Substitutions in a nanobody directed against a PaREP1 family protein

The target was a PaREP1 family protein from Vulcanisaeta.

Target sequence: MSSEEIINKARELVIKLRTAEELVRSGKLDDGIKLFREATKEAKEAKLFDNYIAIIRRVRRLINETRARQARSAAKQETKAGEGKA

Starting nanobody, numbered sequentially along the chain: QLQLVETGGGLVKPGGSLRLSCVVSGFSLSTSFMAWVRQAPGKELEWVSTILPEVGLTYYEDSVRGRFTISTDNAKNTLYLQMSSLKPEDTAVYYCARDRLRGPHGGLRFDPWGQGTQVTVSS

Folding the sequences together gives this model.
Amino acid sequence: MSSEEIINKARELVIKLRTAEELVRSGKLDDGIKLFREATKEAKEAKLFDNYIAIIRRVRRLINETRARQARSAAKQETKAGEGKA
Amino acid sequence: QLQLVETGGGLVKPGGSLRLSCVVSGFSLSTSFMAWVRQAPGKELEWVSTILPEVGLTYYEDSVRGRFTISTDNAKNTLYLQMSSLKPEDTAVYYCARDRLRGPHGGLRFDPWGQGTQVTVSS
């Protein structure tokens, strides 16, 4: 892989990981997860995964936190509906 | 306000060394894709070196590999280019620039740019 090709791959990976992060923060969780998985796979294929591990961990943590927050919100709404019946 | 200021250029003899500095303000160097680019008299701009500090990646144009070293001091928001074994062919105005990772299609790849610093390698 030429220097130009490597630089372009590195640019693409940063863009994809940051875009995935923005998708998650904006509430498009499924789109964010899809792009995150693509970027992680590409980083491994390009043998750059270790270089991106800090960003990858940050985005994965955000995904996990967002999913947990949505689960708590769903459970809270379900509890309110049950209380109204009782 | 984004600003890049290059310093450290000058006149050196072949085989000599110089260190260029680029002080960045208005954005974080550590999360930016940064480059050194040069322009010799009468020639087009030539990419020299790129660094992604966040991921620890550095890249060099073939003619400078092994002679030039790009680095950053993130605490000082400063980009460096250490030049060694300088040749007359390295004579150029050297610019630091931020690589736009996001932007519209057809937009400038590098934005912002510094004002440049002259490097002259001559007997």

All structures and outcomes described here came from computational prediction, and none was measured.

The first mutant, with isoleucine in place of Val55 in CDR2, was predicted to perform worse than the starting design, which remained the incumbent. Isoleucine added one carbon to a β-branched side chain. Neither design could be placed reliably on the target, so contacts offered no explanation.

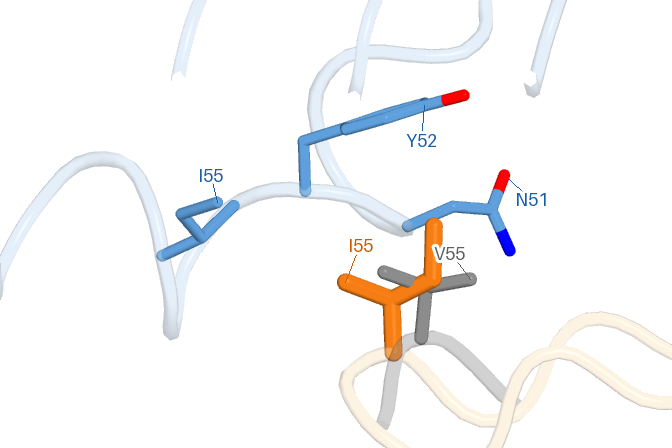
Isoleucine (orange) in place of Val55 (gray), with target residues Asn51, Tyr52 and Ile55 (blue). These views use one predicted model apiece and draw its polar contacts as dashes; only those that persist from model to model count as bonds in the text.

A mutant with asparagine in place of Gly56 in CDR2 was expected to bind about as tightly as the incumbent. The asparagine only grazed target Asn51, probably too little contact to matter, and it was not kept.

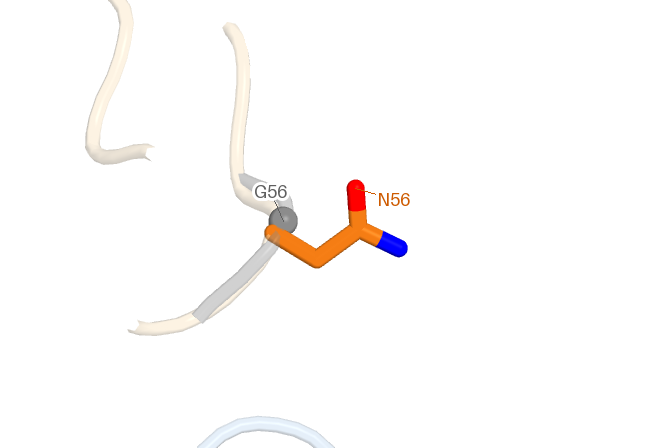
Asparagine in place of Gly56, with no target residue near enough to be drawn.

With tyrosine in place of Val55, predicted binding was diminished. This mutant also lacked a dependable binding mode, leaving the effect of the large aromatic ring unexplained. Valine stayed.

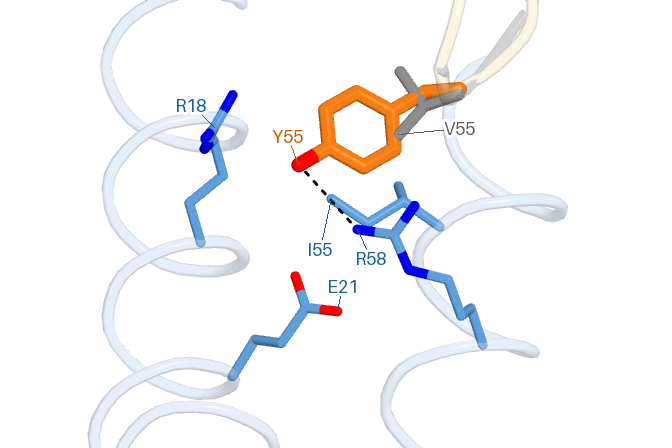
Tyrosine in place of Val55, with the old binder laid onto the new pose beside target Arg18, Glu21, Ile55 and Arg58.

The mutant carrying glutamine in place of Phe33 in CDR1 was computed to bind more strongly than the incumbent. A defined complex emerged, in which Gln33 lay against target Arg11. A flexible, polar amide may have suited that charged neighbour, although there were no reliable earlier contacts for comparison. This mutant became the incumbent.

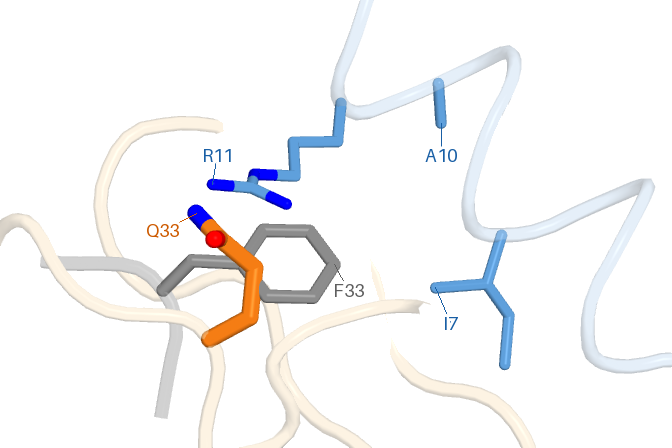
Glutamine in place of Phe33, with target Ile7, Ala10 and Arg11.

Glycine in place of Leu101 in CDR3 was expected to lower affinity greatly. The leucine had covered Ile7, Asn8 and Arg11 along one face of a target helix, and without it the nanobody had no settled position. In this background the side chain appeared to be an anchor, and it was retained.

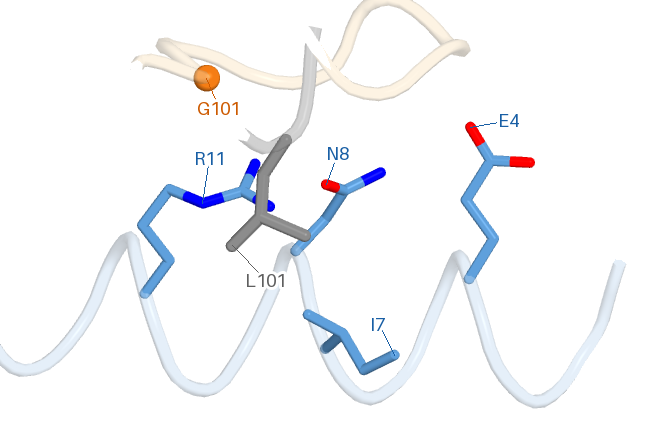
Glycine in place of Leu101, with target Glu4, Ile7, Asn8 and Arg11.

The binder was next given serine in place of Thr31, isoleucine in place of Leu57 and tyrosine in place of Arg109, one substitution in each CDR, and its predicted affinity fell sharply. In the incumbent, Thr31 had met target Arg18, Leu57 had rested on target Asn51 and Tyr52, and Arg109 had lain against target Glu4. The mutant gave no credible complex and was dropped. The effects of a lost methyl group, altered branching and a lost positive charge could not be separated.

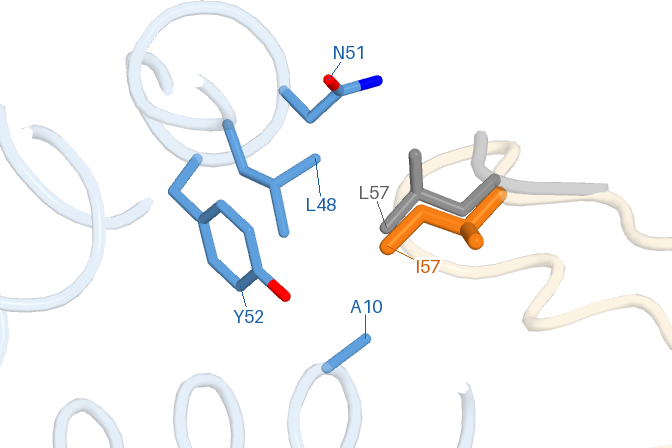
Isoleucine in place of Leu57, with the mutant laid onto the earlier design's pose beside target Ala10, Leu48, Asn51 and Tyr52.

A mutant with histidine in place of Leu52, alanine in place of Tyr59 and tyrosine in place of Leu101 was predicted to perform far worse than the incumbent. In CDR2, Leu52 had contacted target Ala10 and Arg11, and Tyr59 had covered target Ile6 and Ile7. Together with Leu101, they formed a largely nonpolar surface against one helix. Disturbing that surface plausibly explained the loss of a defined complex, but no single substitution could be blamed, and none was kept.

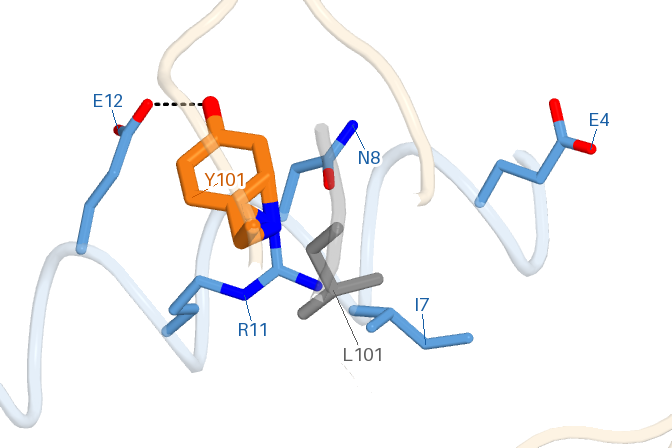
Tyrosine in place of Leu101, with target Glu4, Ile7, Asn8, Arg11 and Glu12.

The mutant carrying only phenylalanine in place of Leu52 was computed to bind less strongly than the incumbent. The leucine's fit against target Ala10 and Arg11 gave way to an uncertain placement. Both side chains are hydrophobic, so size or shape was the likelier cause. Leucine stayed.

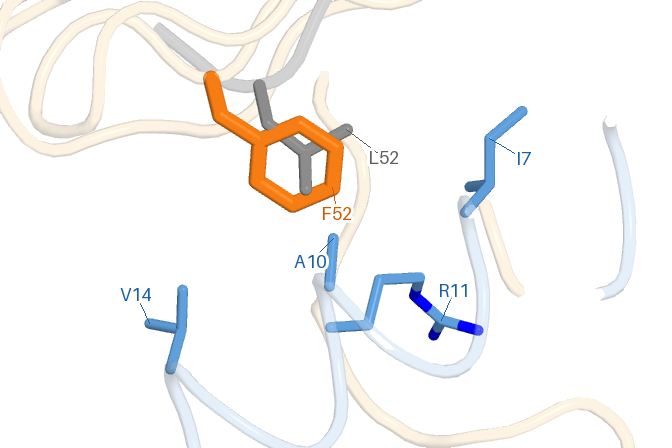
Phenylalanine in place of Leu52, with target Ile7, Ala10, Arg11 and Val14.

Tyrosine in place of Leu52 was expected to lower affinity severely. Again no reliable complex formed, and the incumbent stood. The site beside target Ala10 seemed ill suited to a rigid ring, and burying a hydroxyl there may have added to the cost.

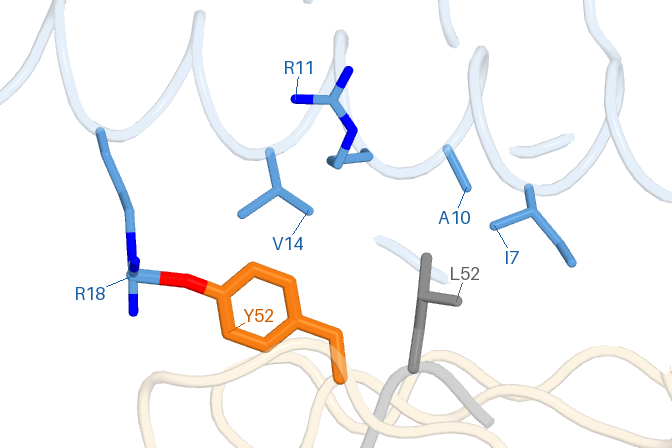
Tyrosine in place of Leu52, with target Ile7, Ala10, Arg11, Val14 and Arg18.

The binder then received phenylalanine in place of Gln33, asparagine in place of Gly56 and glycine in place of Leu101, and its predicted affinity rose. Whereas Gln33 had reached only target Arg11, Phe33 also covered the hydrophobic Val14 and Ile15. Asn56, like the glycine before it, merely brushed target Asn51, and Gly101 gave up the leucine's packing for a faint contact with target Arg11. Elsewhere, Thr31 gained a backbone hydrogen bond to target Arg18, Glu54 a salt bridge with target Arg58, and Tyr59 a contact with target Ala10, while Arg109 left target Glu4.

All three substitutions were carried forward. The new incumbent differed from the earlier Asn56 mutant only by Gly101, so glycine appeared helpful alongside Phe33 and Asn56, although it had been very costly alongside Gln33 and Gly56. One possibility was that Phe33 and Leu101 competed for room around target Arg11, and that the interface needed one of these hydrophobic side chains there.

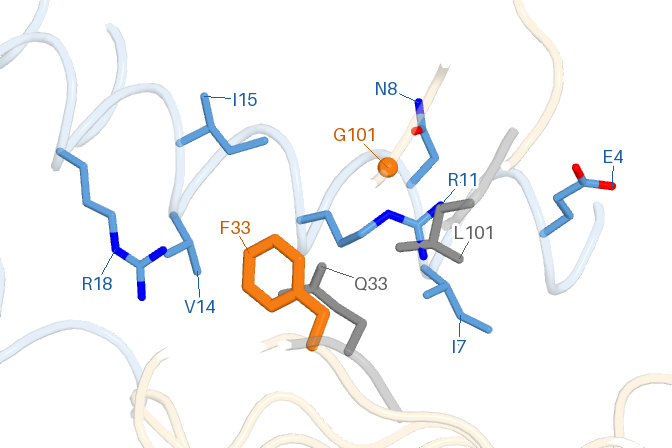
Phenylalanine in place of Gln33 and glycine in place of Leu101, with target residues including Ile7, Arg11, Val14 and Ile15.

In this background, the mutant with isoleucine in place of Val55 was predicted to perform far worse than the incumbent. The valine had nestled among target Val14, Asn51 and Tyr52, with a backbone hydrogen bond to Asn51. The mutant could not be placed with confidence, suggesting that the site had little room for even one more carbon. Valine was retained.

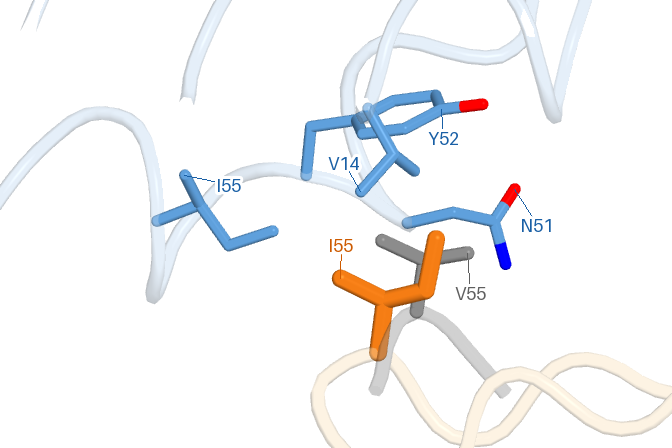
Isoleucine in place of Val55, with target Val14, Asn51, Tyr52 and Ile55.

A mutant with serine in place of Thr31, isoleucine in place of Val55 and threonine in place of Arg102 was expected to bind much more weakly than the incumbent. Thr31 had made its backbone hydrogen bond to target Arg18, and Arg102 in CDR3 had leaned on target Asn8, but no dependable complex remained. Ile55 alone had already caused a large predicted loss, so little could be inferred about the other two substitutions. All were discarded.

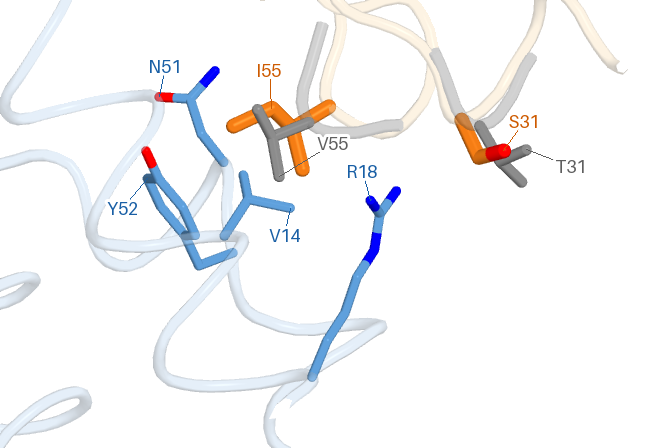
Isoleucine in place of Val55 and serine in place of Thr31, with the mutant laid onto the earlier design's pose beside target Val14, Arg18, Asn51 and Tyr52.

With threonine in place of Phe33, phenylalanine in place of Thr50 and tyrosine in place of Leu108, predicted binding was greatly diminished. Phe33 had spanned target Arg11, Val14 and Ile15, Thr50 in CDR2 had touched target Ile7, and Leu108 in CDR3 had met target Glu4. The mutant had no clear binding mode and was set aside. Lost hydrophobic coverage at position 33 or crowding by either new ring could have been responsible.

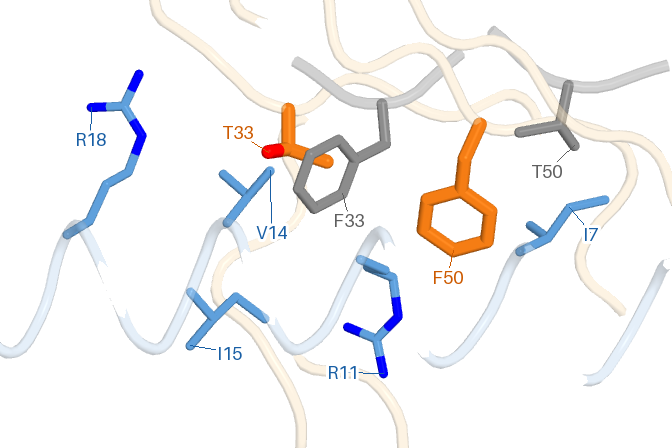
Threonine in place of Phe33 and phenylalanine in place of Thr50, with target Ile7, Arg11, Val14, Ile15 and Arg18.

The mutant carrying only isoleucine in place of Leu57 was computed to bind far less strongly than the incumbent. The leucine had fitted against target Leu48, Asn51 and Tyr52, whereas its isomer left the complex ill defined. With size unchanged, the result pointed to shape, since isoleucine branches closer to the backbone. Leucine stayed.

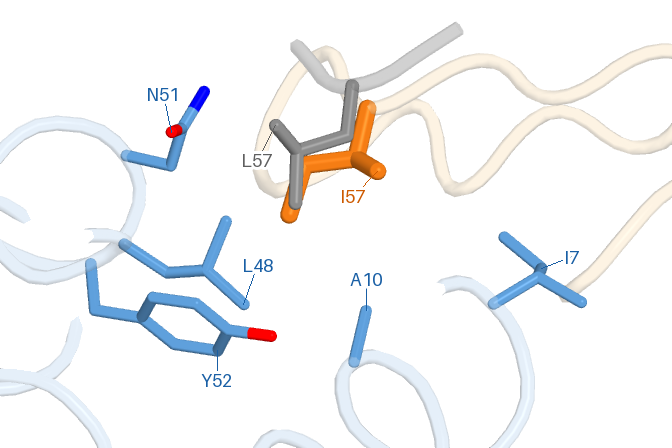
Isoleucine in place of Leu57, with target Ile7, Ala10, Leu48, Asn51 and Tyr52.

The binder was modified with tyrosine in place of Thr50, tryptophan in place of Glu54 and threonine in place of Arg102, and its predicted affinity fell. Tyr50 still contacted target Ile7. Glu54 in CDR2 had formed salt bridges with target Arg18 and Arg58 and touched Ile55, whereas the neutral Trp54 lay on target Val14 and Arg18. Thr102 lost the arginine's contact with target Asn8 and only skimmed Arg11, and the backbone hydrogen bonds of binder Thr31 and Val55 disappeared. The missing salt bridges were a plausible cause, though not an isolated one. The incumbent stood.

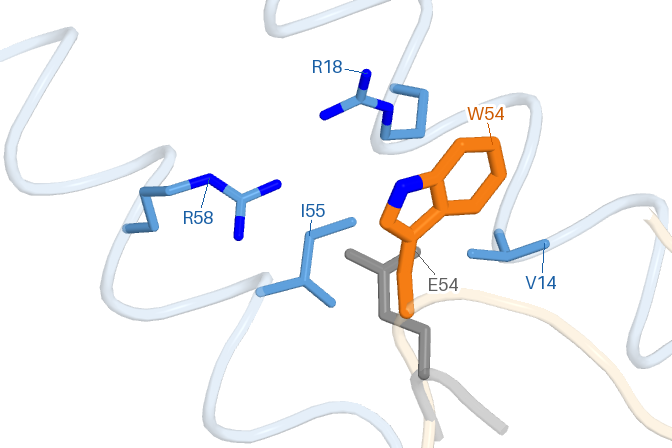
Tryptophan in place of Glu54, with target Val14, Arg18, Ile55 and Arg58.

Leucine in place of Asp99 in CDR3 was expected to raise affinity greatly. The aspartate had both packed against target Arg11 and formed a salt bridge with it, and the leucine kept only the packing. Further along the loop, Arg102 gained a salt bridge with target Glu12, despite approaching the like-charged Arg11, and Gly107 gained a backbone hydrogen bond to target Asn8. Tyr59 lost its contact with target Ala10. Burying a carboxylate may have cost more than its salt bridge repaid, or leucine may have let CDR3 settle more favorably. This mutant became the incumbent.

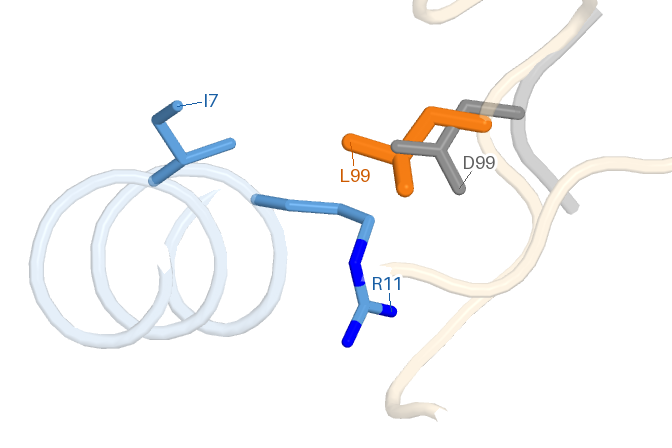
Leucine in place of Asp99, with target Ile7 and Arg11.

The mutant with glutamine in place of Gly101 was predicted to perform worse than the incumbent. Glycine had made glancing contact with target Asn8 and Arg11, and the longer glutamine only grazed Arg11, although binder Arg100 gained a backbone hydrogen bond to that residue. These contacts did not explain the decline. Glycine, whose backbone freedom may have suited the loop in this background, was retained.

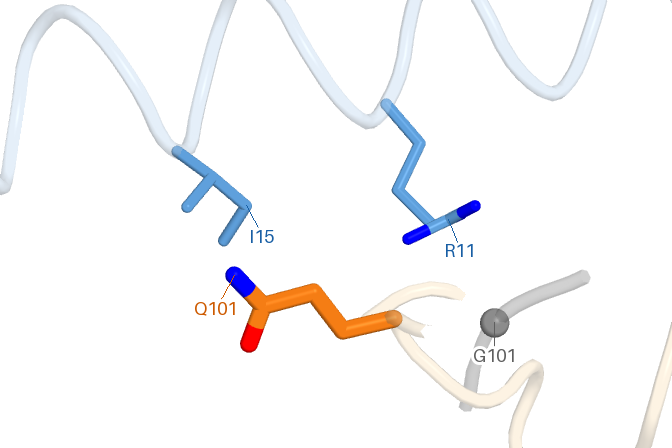
Glutamine in place of Gly101, with target Arg11 and Ile15.

A mutant with tyrosine in place of Leu52, now made in the Leu99 background, was expected to bind much more weakly than the incumbent. The tyrosine left the leucine's site on target Ala10 and Arg11 and lay on Val14. Binder Val55 moved from target Val14 to Ile55, Glu54 lost its contact with that isoleucine, and Thr31 lost its hydrogen bond to target Arg18. The ring apparently displaced its neighbours, and new contacts from Phe33 and Tyr59 to target Ala10 did not compensate. Leucine stayed.

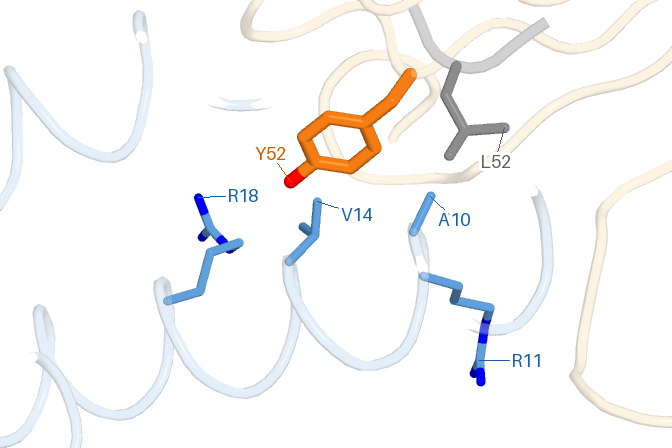
Tyrosine in place of Leu52, with target Ala10, Arg11, Val14 and Arg18.

The best design overall differed from the start by asparagine in place of Gly56, leucine in place of Asp99 and glycine in place of Leu101. It was predicted to bind far better than the start, through a confidently modelled interface.

Final sequence: QLQLVETGGGLVKPGGSLRLSCVVSGFSLSTSFMAWVRQAPGKELEWVSTILPEVNLTYYEDSVRGRFTISTDNAKNTLYLQMSSLKPEDTAVYYCARLRGRGPHGGLRFDPWGQGTQVTVSS

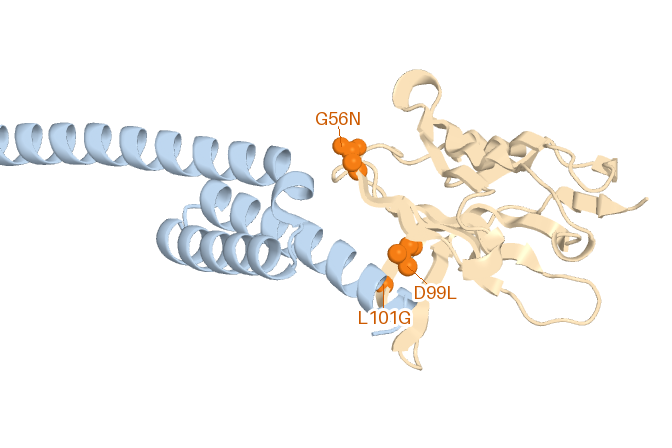
The whole final complex, with the target in pale blue, the binder in pale orange and the side chains that differ from the start as orange spheres.

The predictions favored a binder that laid closely fitted hydrophobic side chains on the target's helices. In CDR2, these were Leu52 on target Ala10 and Arg11, Val55 among target Val14, Asn51 and Tyr52, and Leu57 on target Asn51 and Tyr52. Around target Arg11, they favored leucine over aspartate at position 99, together with an aromatic Phe33 reaching target Val14 and Ile15 and a glycine at position 101.

Other modelled contacts supported this core, although their separate contributions were not established. Framework Trp47, Thr50, Tyr59 and Leu108 surrounded target Ile7. The acidic Glu54 paired with target Arg18 and Arg58, and the basic Arg102 with target Glu5 and Glu12. Backbone hydrogen bonds linked Thr31 to target Arg18, Val55 and Asn56 to target Asn51, and Gly107 to target Asn8.

The predictions argued against aromatic rings at binder position 52, side chains larger than valine at 55 and isoleucine at 57. They also cautioned against choosing position 101 in isolation, because glycine was favored there with Phe33 and Asn56, and leucine with Gln33 and Gly56.